# Side-chain swaps in a minibinder against the Mbur_0382 MPN domain

The target was the MPN domain of the UPF0758 protein Mbur_0382 from Methanococcoides burtonii: KIRSANDVYSLLYPRHRELKKEHLTALYLDTKNNIIKEEVISIGSLNANIVHPREVFKSALMESSASVILTHNHPSGDPAPSREDIAVTEKLVEGGKILGISVLDHVIIGDGRYVSLKEEGYI

The starting design was a 78-residue minibinder: GIVNVELRKKINEKMQLVITPLMELEDGSIEEDVFIVDLSKELTEEQIEEQMDRAEEQFGHKGEVAEIVKQVLSVILR

Computed backbone of the complex, before any changes:
């Protein structure tokens, strides 16, 4: 059960610390914030022209998800959001609003720390 | 949005996108309609435009409903 951005970080950091490329992952949640599916959406530098809402939201609909949390790692160890991280997030948030499937957060995982775009006010 | 969206999962490649516009009338009652797209095969851009045309034909006289349906189609098909 996910209660905060820190829960996302604690869950995924052990797996992401060895990754040499960025992985954008969607966590699909039920109405009680239990993770019902975890799916890698994109590997490589995030780019709003490559990340398509249909990839995220078809899966969300298939799983009857109430909401989605986005997460990705920065191999550099610095979780500060790039312009592209924000652009991808905005695109997916907009798609979620149209479909009624909320994008609750985008958690960027660095080395020993994270940034939550929800906590930073981008969502 | 006053639109319910579902994917109806059938075995393997047989999926339907089901869009259910709910339109609140002036007396507070709800009018419901349905728009279904077969997703068993990936649609070409021409086929996607055909779905946009279908949405306009079915809902174009119902206020903003056609626009909302087309927005959903754009998110899921493009």
């Amino acid at each position: 059960k996910i209660r905060s951005a820190n829960d996302v970080y604690s869950l995924l950091y052990p797996r992401h610390r060895e990754l040499k490329k960025e992985h954008l992952t969607a966590l699909y949640l039920d109405t009680k914030n239990n993770i019902i599916k975890e799916e890698v959406i994109s590997i490589g530098s995030l780019n709003a022209n490559i990340v398509h809402p249909r990839e995220v939201f078809k899966s969300a609909l298939m799983e009857s998800s109430a909401s989605v949390i986005l997460t990705h790692n920065h191999p550099s160890g610095d979780p500060a959001p790039s312009r592209e991280d924000i652009a991808v997030t905005e695109k997916l948030v907009e798609g979620g609003k149209i479909l009624g499937i909320s994008v609750l957060d985008h958690v960027i995982i660095g080395d020993g720390r994270y940034v939550s775009l929800k906590e930073e006010g981008y969502i | 949005g006053i639109v319910n969206v579902e994917l109806r999962k059938k075995i393997n490649e047989k999926m339907q996108l089901v869009i259910t516009p709910l339109m609140e009338l002036e007396d507070g009652s709800i009018e419901e309609d349905v728009f279904i797209v077969d997703l068993s095969k990936e649609l070409t851009e021409e086929q996607i435009e055909e779905q946009m045309d279908r949405a306009e034909e079915q809902f174009g006289h119902k206020g903003e409903v056609a626009e909302i349906v087309k927005q959903v189609l754009s998110v899921i098909l493009r």

Every structure and change in binding described here was computed, not measured.

The site was mostly helical. The target's Phe57, Leu61, Met62, Gly95, Ile98 and Leu99 formed a nonpolar surface alongside Arg54 and Lys58, whose charged tips sit on long hydrocarbon stems.

The binder initially met it with Val5 and Leu7 on its first strand, Met15 on its second strand, and Gln71, Val72, Val75 and Ile76 on its second helix. Val75 and the terminal Arg78 made backbone hydrogen bonds with target Arg54. A script chose the swaps, building each candidate on the best design so far, called the baseline.

## K14E, Q16E and V34I

The first candidate changed the binder's loop residues Lys14 and Val34, plus Gln16 on the second strand. None had steady contact with the target.

Predicted binding after these swaps remained comparable, and the baseline was kept. The new side chains also stayed off the target, which probably explains why the added negative charge mattered so little.

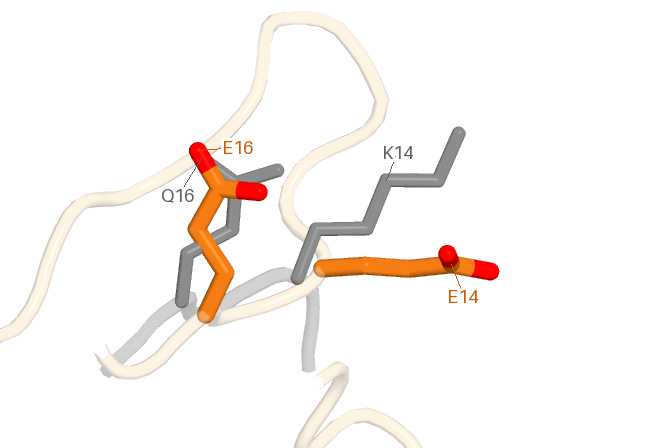
K14E and Q16E, with old side chains in gray and new ones in orange; target residues, blue in other close-ups, are too distant to appear. The close-ups each come from a single predicted structure, whose polar contacts are dashed; the text counts only contacts that most of the models share.

## M15L, Q71I and I76W

Binder Met15 had rested against target Met62, Gln71 against Ile98, and Ile76 against Lys58, Leu61 and Leu99.

Here's what the swaps did: they sharply lowered predicted affinity. No reliable bound arrangement emerged. Tryptophan may have been too bulky for position 76, though its effect could not be separated from the others.

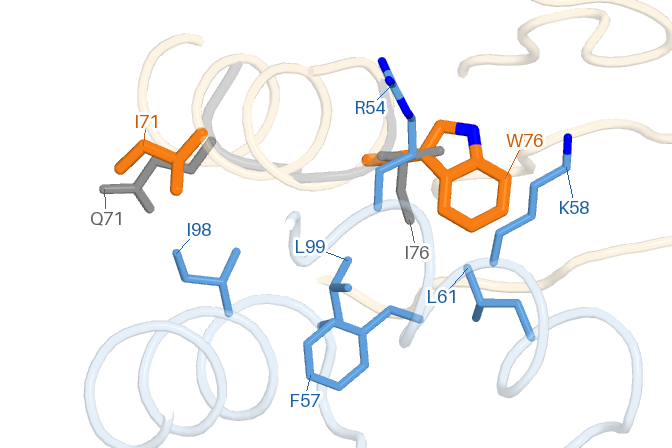
I76W and Q71I beside target Arg54, Phe57, Lys58, Leu61, Ile98 and Leu99.

## V5I, K9I and I76M

On the binder's first strand, Val5 had touched target Leu61 and Leu99, while Lys9 had no steady partner. Ile76 lay against target Lys58, Leu61 and Leu99.

With this variant, binding was expected to increase greatly, and it became the baseline.

The strand now used different residues. Ile9 took over target Leu61 and Leu99, leaving Ile5 without steady contact, and the unchanged Ile11 replaced Leu7 against target Lys58, Leu61 and Met62. Met76 kept its predecessor's partners and added target Phe57. Trading a charged lysine for isoleucine plausibly let a better-fitting stretch of strand cover the nonpolar patch, although no swap was tested alone.

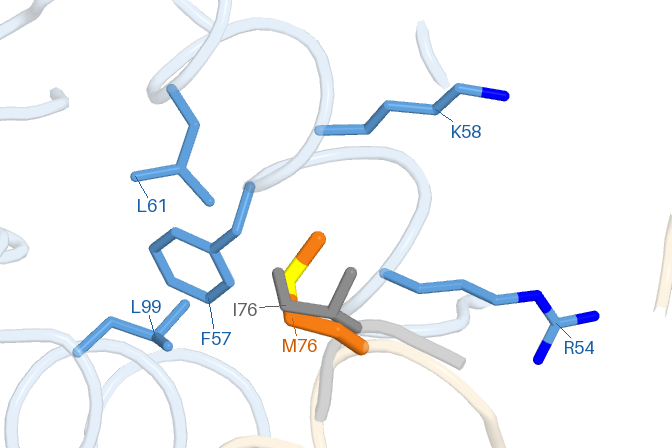
I76M among target Arg54, Phe57, Lys58, Leu61 and Leu99.

## I9K, M76Q and L77F

Binder Ile9 and Met76 shared target Leu61 and Leu99, with Met76 also reaching Phe57 and Lys58. Its helix neighbor Leu77 only grazed target Arg54.

When these swaps were applied, the interaction was predicted to weaken greatly. The binder could not be placed with confidence, perhaps because a charge and a polar amide are costly to bury against leucines.

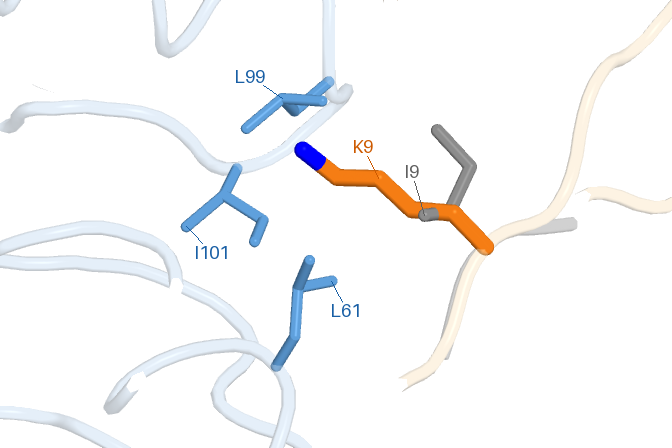
I9K, overlaid on the baseline's pose, near target Leu61, Leu99 and Ile101.

## M15N, Q58R, H61K and I68Q

Of these binder residues, only Met15 had a steady partner, target Met62. Gln58 sat in the first helix, His61 in a loop and Ile68 in the second helix.

The variant's modelled affinity was similar to the baseline's, and it was not adopted. Asn15 gave up the Met62 contact and hydrogen-bonded to target Lys58, possibly an even trade. The other new residues stayed clear of the interface.

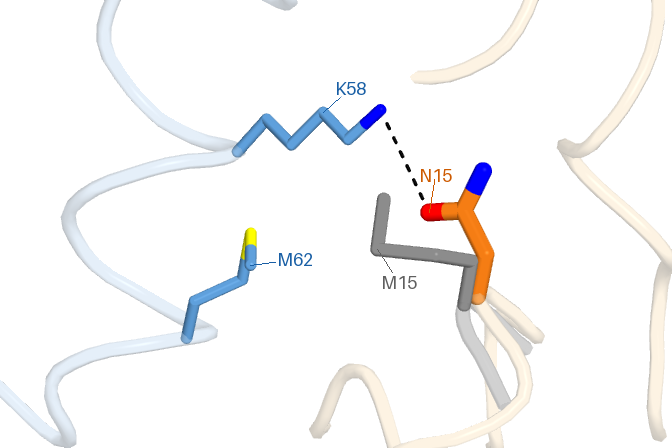
M15N with target Lys58 and Met62.

## I11E, Q71F, V72Y and V75M

Binder Ile11 had covered target Lys58, Leu61 and Met62. On the helix, Gln71 met target Ile98, Val72 met Leu99, and Val75 touched both along with Gly95.

Adding these swaps was predicted to make binding much weaker, with no dependable binding mode. Glutamate may have disrupted the strand's nonpolar face, while the larger helix residues may have crowded the surface around target Gly95.

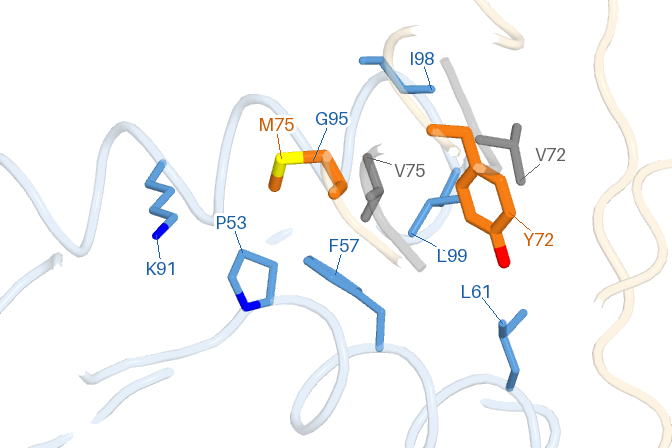
V75M and V72Y with target Pro53, Phe57, Leu61, Lys91, Gly95, Ile98 and Leu99.

## I9Q, M15G, V72D and R78Q

Binder Ile9 had leaned on target Leu61 and Leu99, Met15 on Met62, and Val72 on Leu99. Arg78 made a backbone hydrogen bond to target Arg54.

Computed binding deteriorated severely. Gln9 retained only Leu61, Gly15 lost contact, and binder Gln71 came away from target Ile98. Asp72 still lay against Leu99, probably a poor setting for a carboxylate. Gln78 kept the hydrogen bond, so lost nonpolar packing seems the likelier cause.

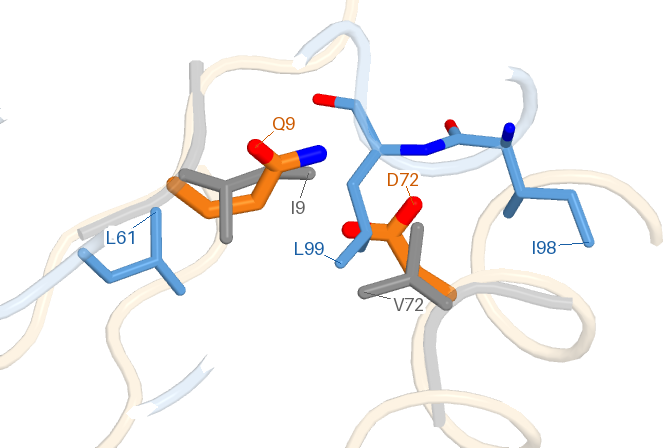
I9Q and V72D near target Leu61, Ile98 and Leu99.

## K10F, V75H, M76E and L77F

Binder Val75 had sat against target Gly95, Ile98 and Leu99, and Met76 against Phe57, Lys58, Leu61 and Leu99. Lys10 and Leu77 merely brushed target Leu61 and Arg54, respectively.

These swaps lowered predicted affinity steeply and left the binder's placement uncertain. Histidine and glutamate would likely have had to shed water to occupy such nonpolar positions.

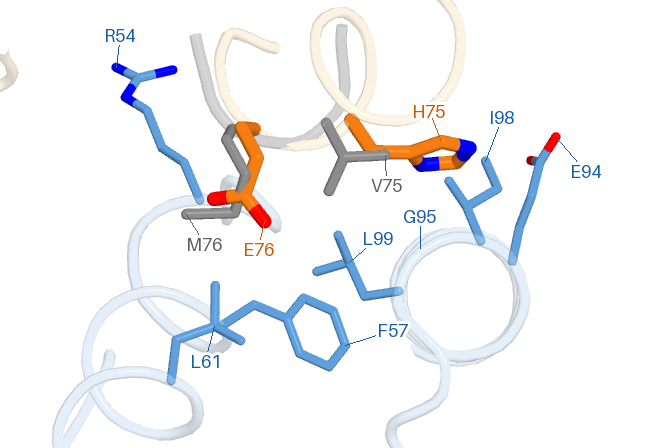
V75H and M76E, overlaid on the baseline's pose, with target Arg54, Phe57, Leu61, Glu94, Gly95, Ile98 and Leu99.

## I9V, K10I, M15I and M76L

On the binder's strands, Ile9 had touched target Leu61 and Leu99, Lys10 had skimmed Leu61, and Met15 had met Met62. Met76 spanned target Phe57, Lys58, Leu61 and Leu99.

Binding was expected to fall far below the baseline. Val9 exchanged target Leu99 for Met62, and binder Leu7 picked up Leu99. Ile11 lost target Lys58 and Leu61, Leu76 lost Lys58, and neither Ile10 nor Ile15 made steady contact. Every new residue was hydrophobic, which suggests that shape also mattered in seating the strand.

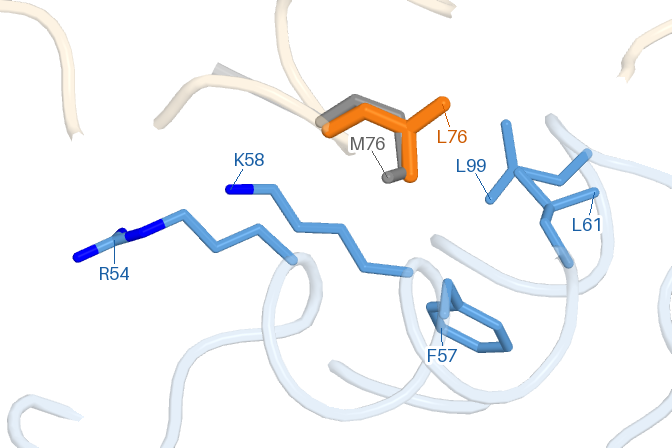
M76L among target Arg54, Phe57, Lys58, Leu61 and Leu99.

## M15F, E42V and M76S

Binder Met15 had contacted target Met62, and the loop residue Glu42 had just reached Arg54. Met76 lay against target Phe57, Lys58, Leu61 and Leu99.

With these swaps applied, the modelled interaction weakened drastically. Phe15 touched target Lys58 as well as Met62, and Val42 settled against Arg54, but Ser76 made only glancing contact with Arg54 and Leu99. The added contacts apparently could not make up for a small polar residue at 76.

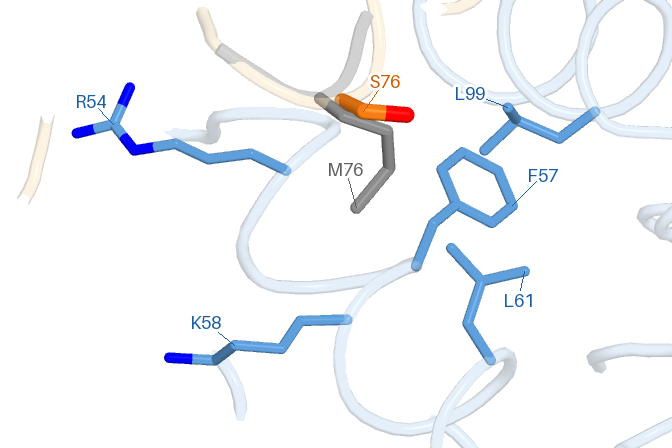
M76S with target Arg54, Phe57, Lys58, Leu61 and Leu99.

## L25K, I68R, S74N and M76I

Leu25 on the binder's second strand, and Ile68 and Ser74 on its second helix, had no steady target contact. Met76 still met target Phe57, Lys58, Leu61 and Leu99.

This variant's predicted affinity was higher, and it became the new baseline.

Ile76 kept all of methionine's partners, including Phe57, which it had not engaged in the starting design. Lys25, Arg68 and Asn74 stayed off the target, so the contacts do not explain the gain. Isoleucine may lose less flexibility on binding, or the more polar residues elsewhere may suit the binder's fold. Either way, methionine at 76 was not needed to sustain the earlier improvement.

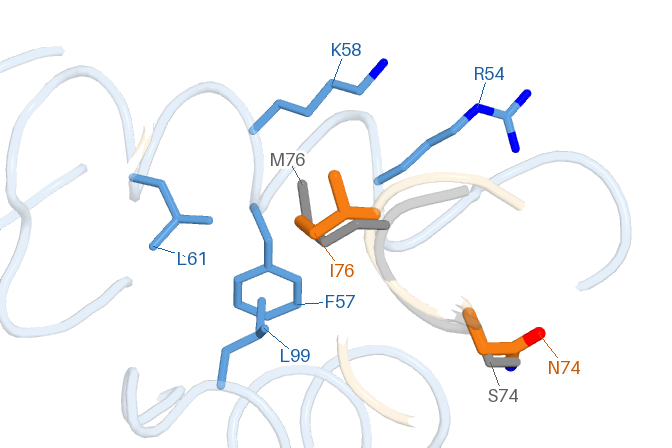
M76I and S74N with target Arg54, Phe57, Lys58, Leu61 and Leu99.

## M15V, E42Q, I76V and R78H

Binder Met15 had touched target Met62, Ile76 had covered the patch around Phe57 and Leu61, and Arg78 had hydrogen-bonded to Arg54. Glu42 now had no steady partner.

Adding these swaps was expected to make binding weaker. Val76, a carbon shorter, kept target Lys58 and Leu99 but lost Phe57 and Leu61, while Val15 lost Met62. His78 preserved the backbone bond and Gln42 remained uninvolved, making the shortened side chains the likely cause.

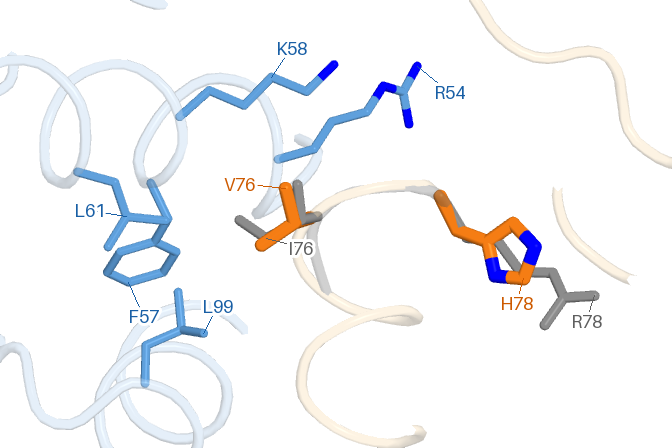
I76V and R78H beside target Arg54, Phe57, Lys58, Leu61 and Leu99.

## Q71D, V72M and I76N

Along the binder's second helix, Gln71 had met target Ile98, Val72 had met Leu99, and Ile76 had reached Phe57, Lys58, Leu61 and Leu99.

Predicted binding deteriorated greatly, and no convincing complex formed. Aspartate and asparagine probably made this helix face too polar for the surface opposite.

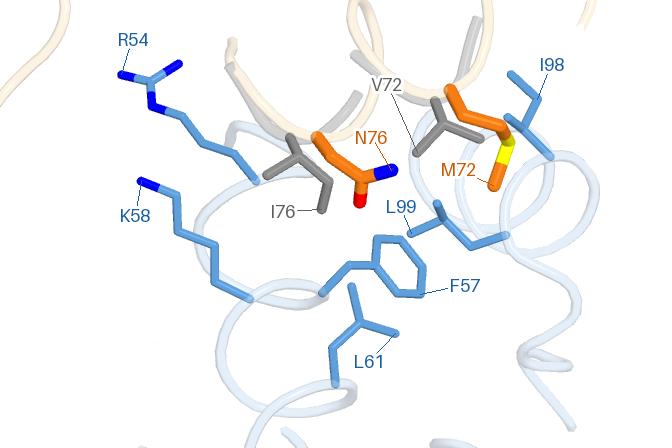
I76N and V72M, overlaid on the baseline's pose, with target Arg54, Phe57, Lys58, Leu61, Ile98 and Leu99.

## K10L, V75K and I76D

Binder Lys10 had grazed target Leu61. Val75 lay on target Gly95, Ile98 and Leu99 and shared a backbone hydrogen bond with Arg54, while Ile76 covered the adjoining patch around Phe57.

The swaps cut computed affinity heavily, leaving no trustworthy pose. A likely reason is the cost of burying adjacent charges against a largely hydrocarbon surface.

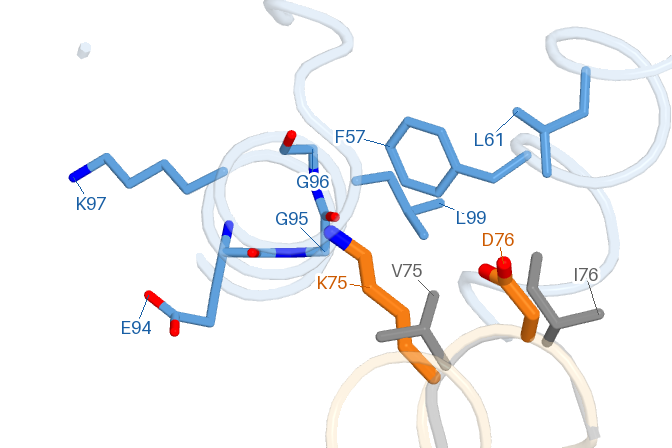
V75K and I76D, overlaid on the baseline's pose, with target Phe57, Leu61, Glu94 through Lys97, and Leu99.

## I11F, V72L and L77R

Binder Ile11 had nestled against target Lys58, Leu61 and Met62. Val72 touched target Leu99, and Leu77 lightly met Arg54.

Binding was expected to decrease sharply relative to the baseline, and the bound geometry was unresolved. Phenylalanine and leucine may have been too large for their places, or Arg77 may have been repelled by target Arg54.

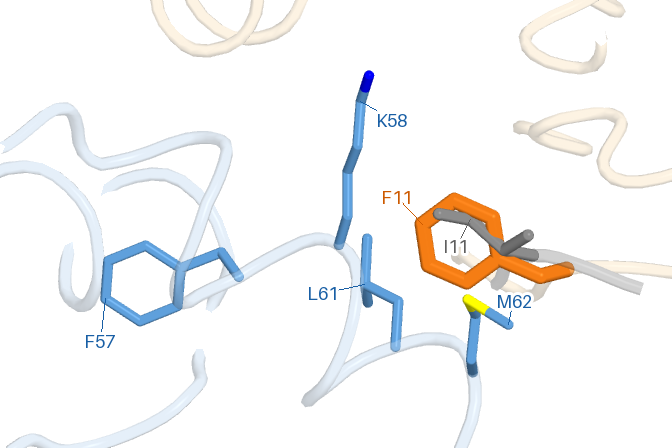
I11F, overlaid on the baseline's pose, with target Phe57, Lys58, Leu61 and Met62.

## I11D, L17R, Q71V and L77W

Binder Ile11 had engaged target Lys58, Leu61 and Met62, and Gln71 had engaged Ile98. Leu17, on the second strand, skimmed target Leu61, as Leu77 did Arg54.

With these swaps, the interaction was predicted to weaken severely. The placement was too uncertain to read contacts from, but charges at binder positions 11 and 17 plausibly spoiled the nonpolar surroundings of target Leu61.

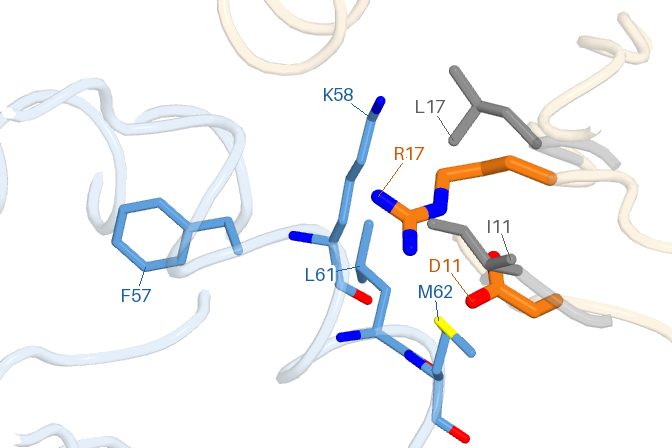
I11D and L17R, overlaid on the baseline's pose, with target Phe57, Lys58, Leu61 and Met62.

## I9V, I11L, I76N and R78A

Binder Ile9, Ile11 and Ile76 had converged on target Leu61, between them also covering Phe57, Lys58, Met62 and Leu99. Arg78 hydrogen-bonded to target Arg54.

The variant's modelled affinity was far lower. Val9 kept Leu61 and Leu99, and Ala78 kept the backbone bond. Leu11, however, lost Lys58, and Asn76 only brushed Arg54, Leu61 and Leu99. Poorer packing at 76, and perhaps at 11, probably drove the loss.

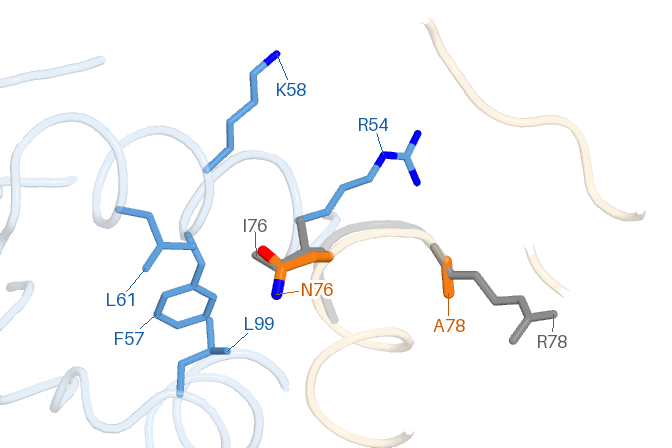
I76N and R78A with target Arg54, Phe57, Lys58, Leu61 and Leu99.

## The final design

The best design came from the L25K, I68R, S74N and M76I candidate: GIVNIELRIKINEKMQLVITPLMEKEDGSIEEDVFIVDLSKELTEEQIEEQMDRAEEQFGHKGEVAERVKQVLNVILR

It differed from the start by V5I, K9I, L25K, I68R and S74N, with position 76 back at isoleucine. Its interface was modelled confidently, and its predicted binding was far better than the starting design's.

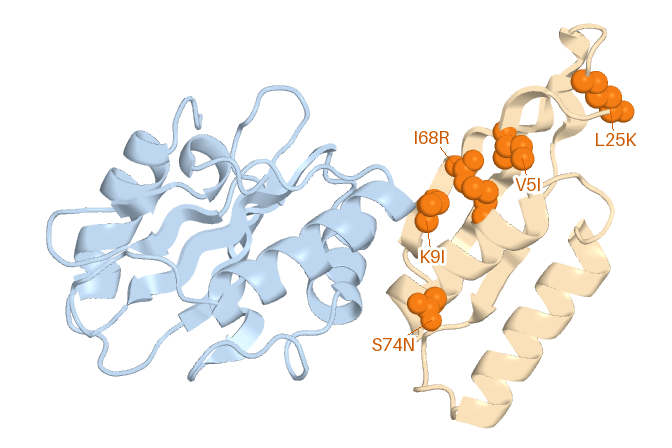
The final complex, with the target in pale blue, the binder in pale orange and side chains that differ from the start as orange spheres.

## What this target wants

The predictions favored a closely fitted nonpolar face over target Leu61 and Leu99. Binder Ile9 and Ile11 supplied it from the strand, and Ile76 from the helix, where methionine also served. Small, branched Val72 and Val75 covered target Leu99, with Val75 also reaching Gly95 and joining Gln71 on Ile98.

The edges looked more permissive. Binder Met15 touched target Met62, but a candidate with asparagine there was predicted to bind comparably. Position 78 kept its backbone hydrogen bond to target Arg54 with several different side chains.

Because swaps came in groups, individual preferences remain inferences. With that caution, the predictions favored keeping charged or polar residues out of binder positions 9, 11, 72, 75 and 76, avoiding bulky aromatics at 11, 72 and 76, and not shortening 76. Even candidates built from conservative hydrophobic swaps could fare badly, so shape appeared to matter alongside nonpolar character.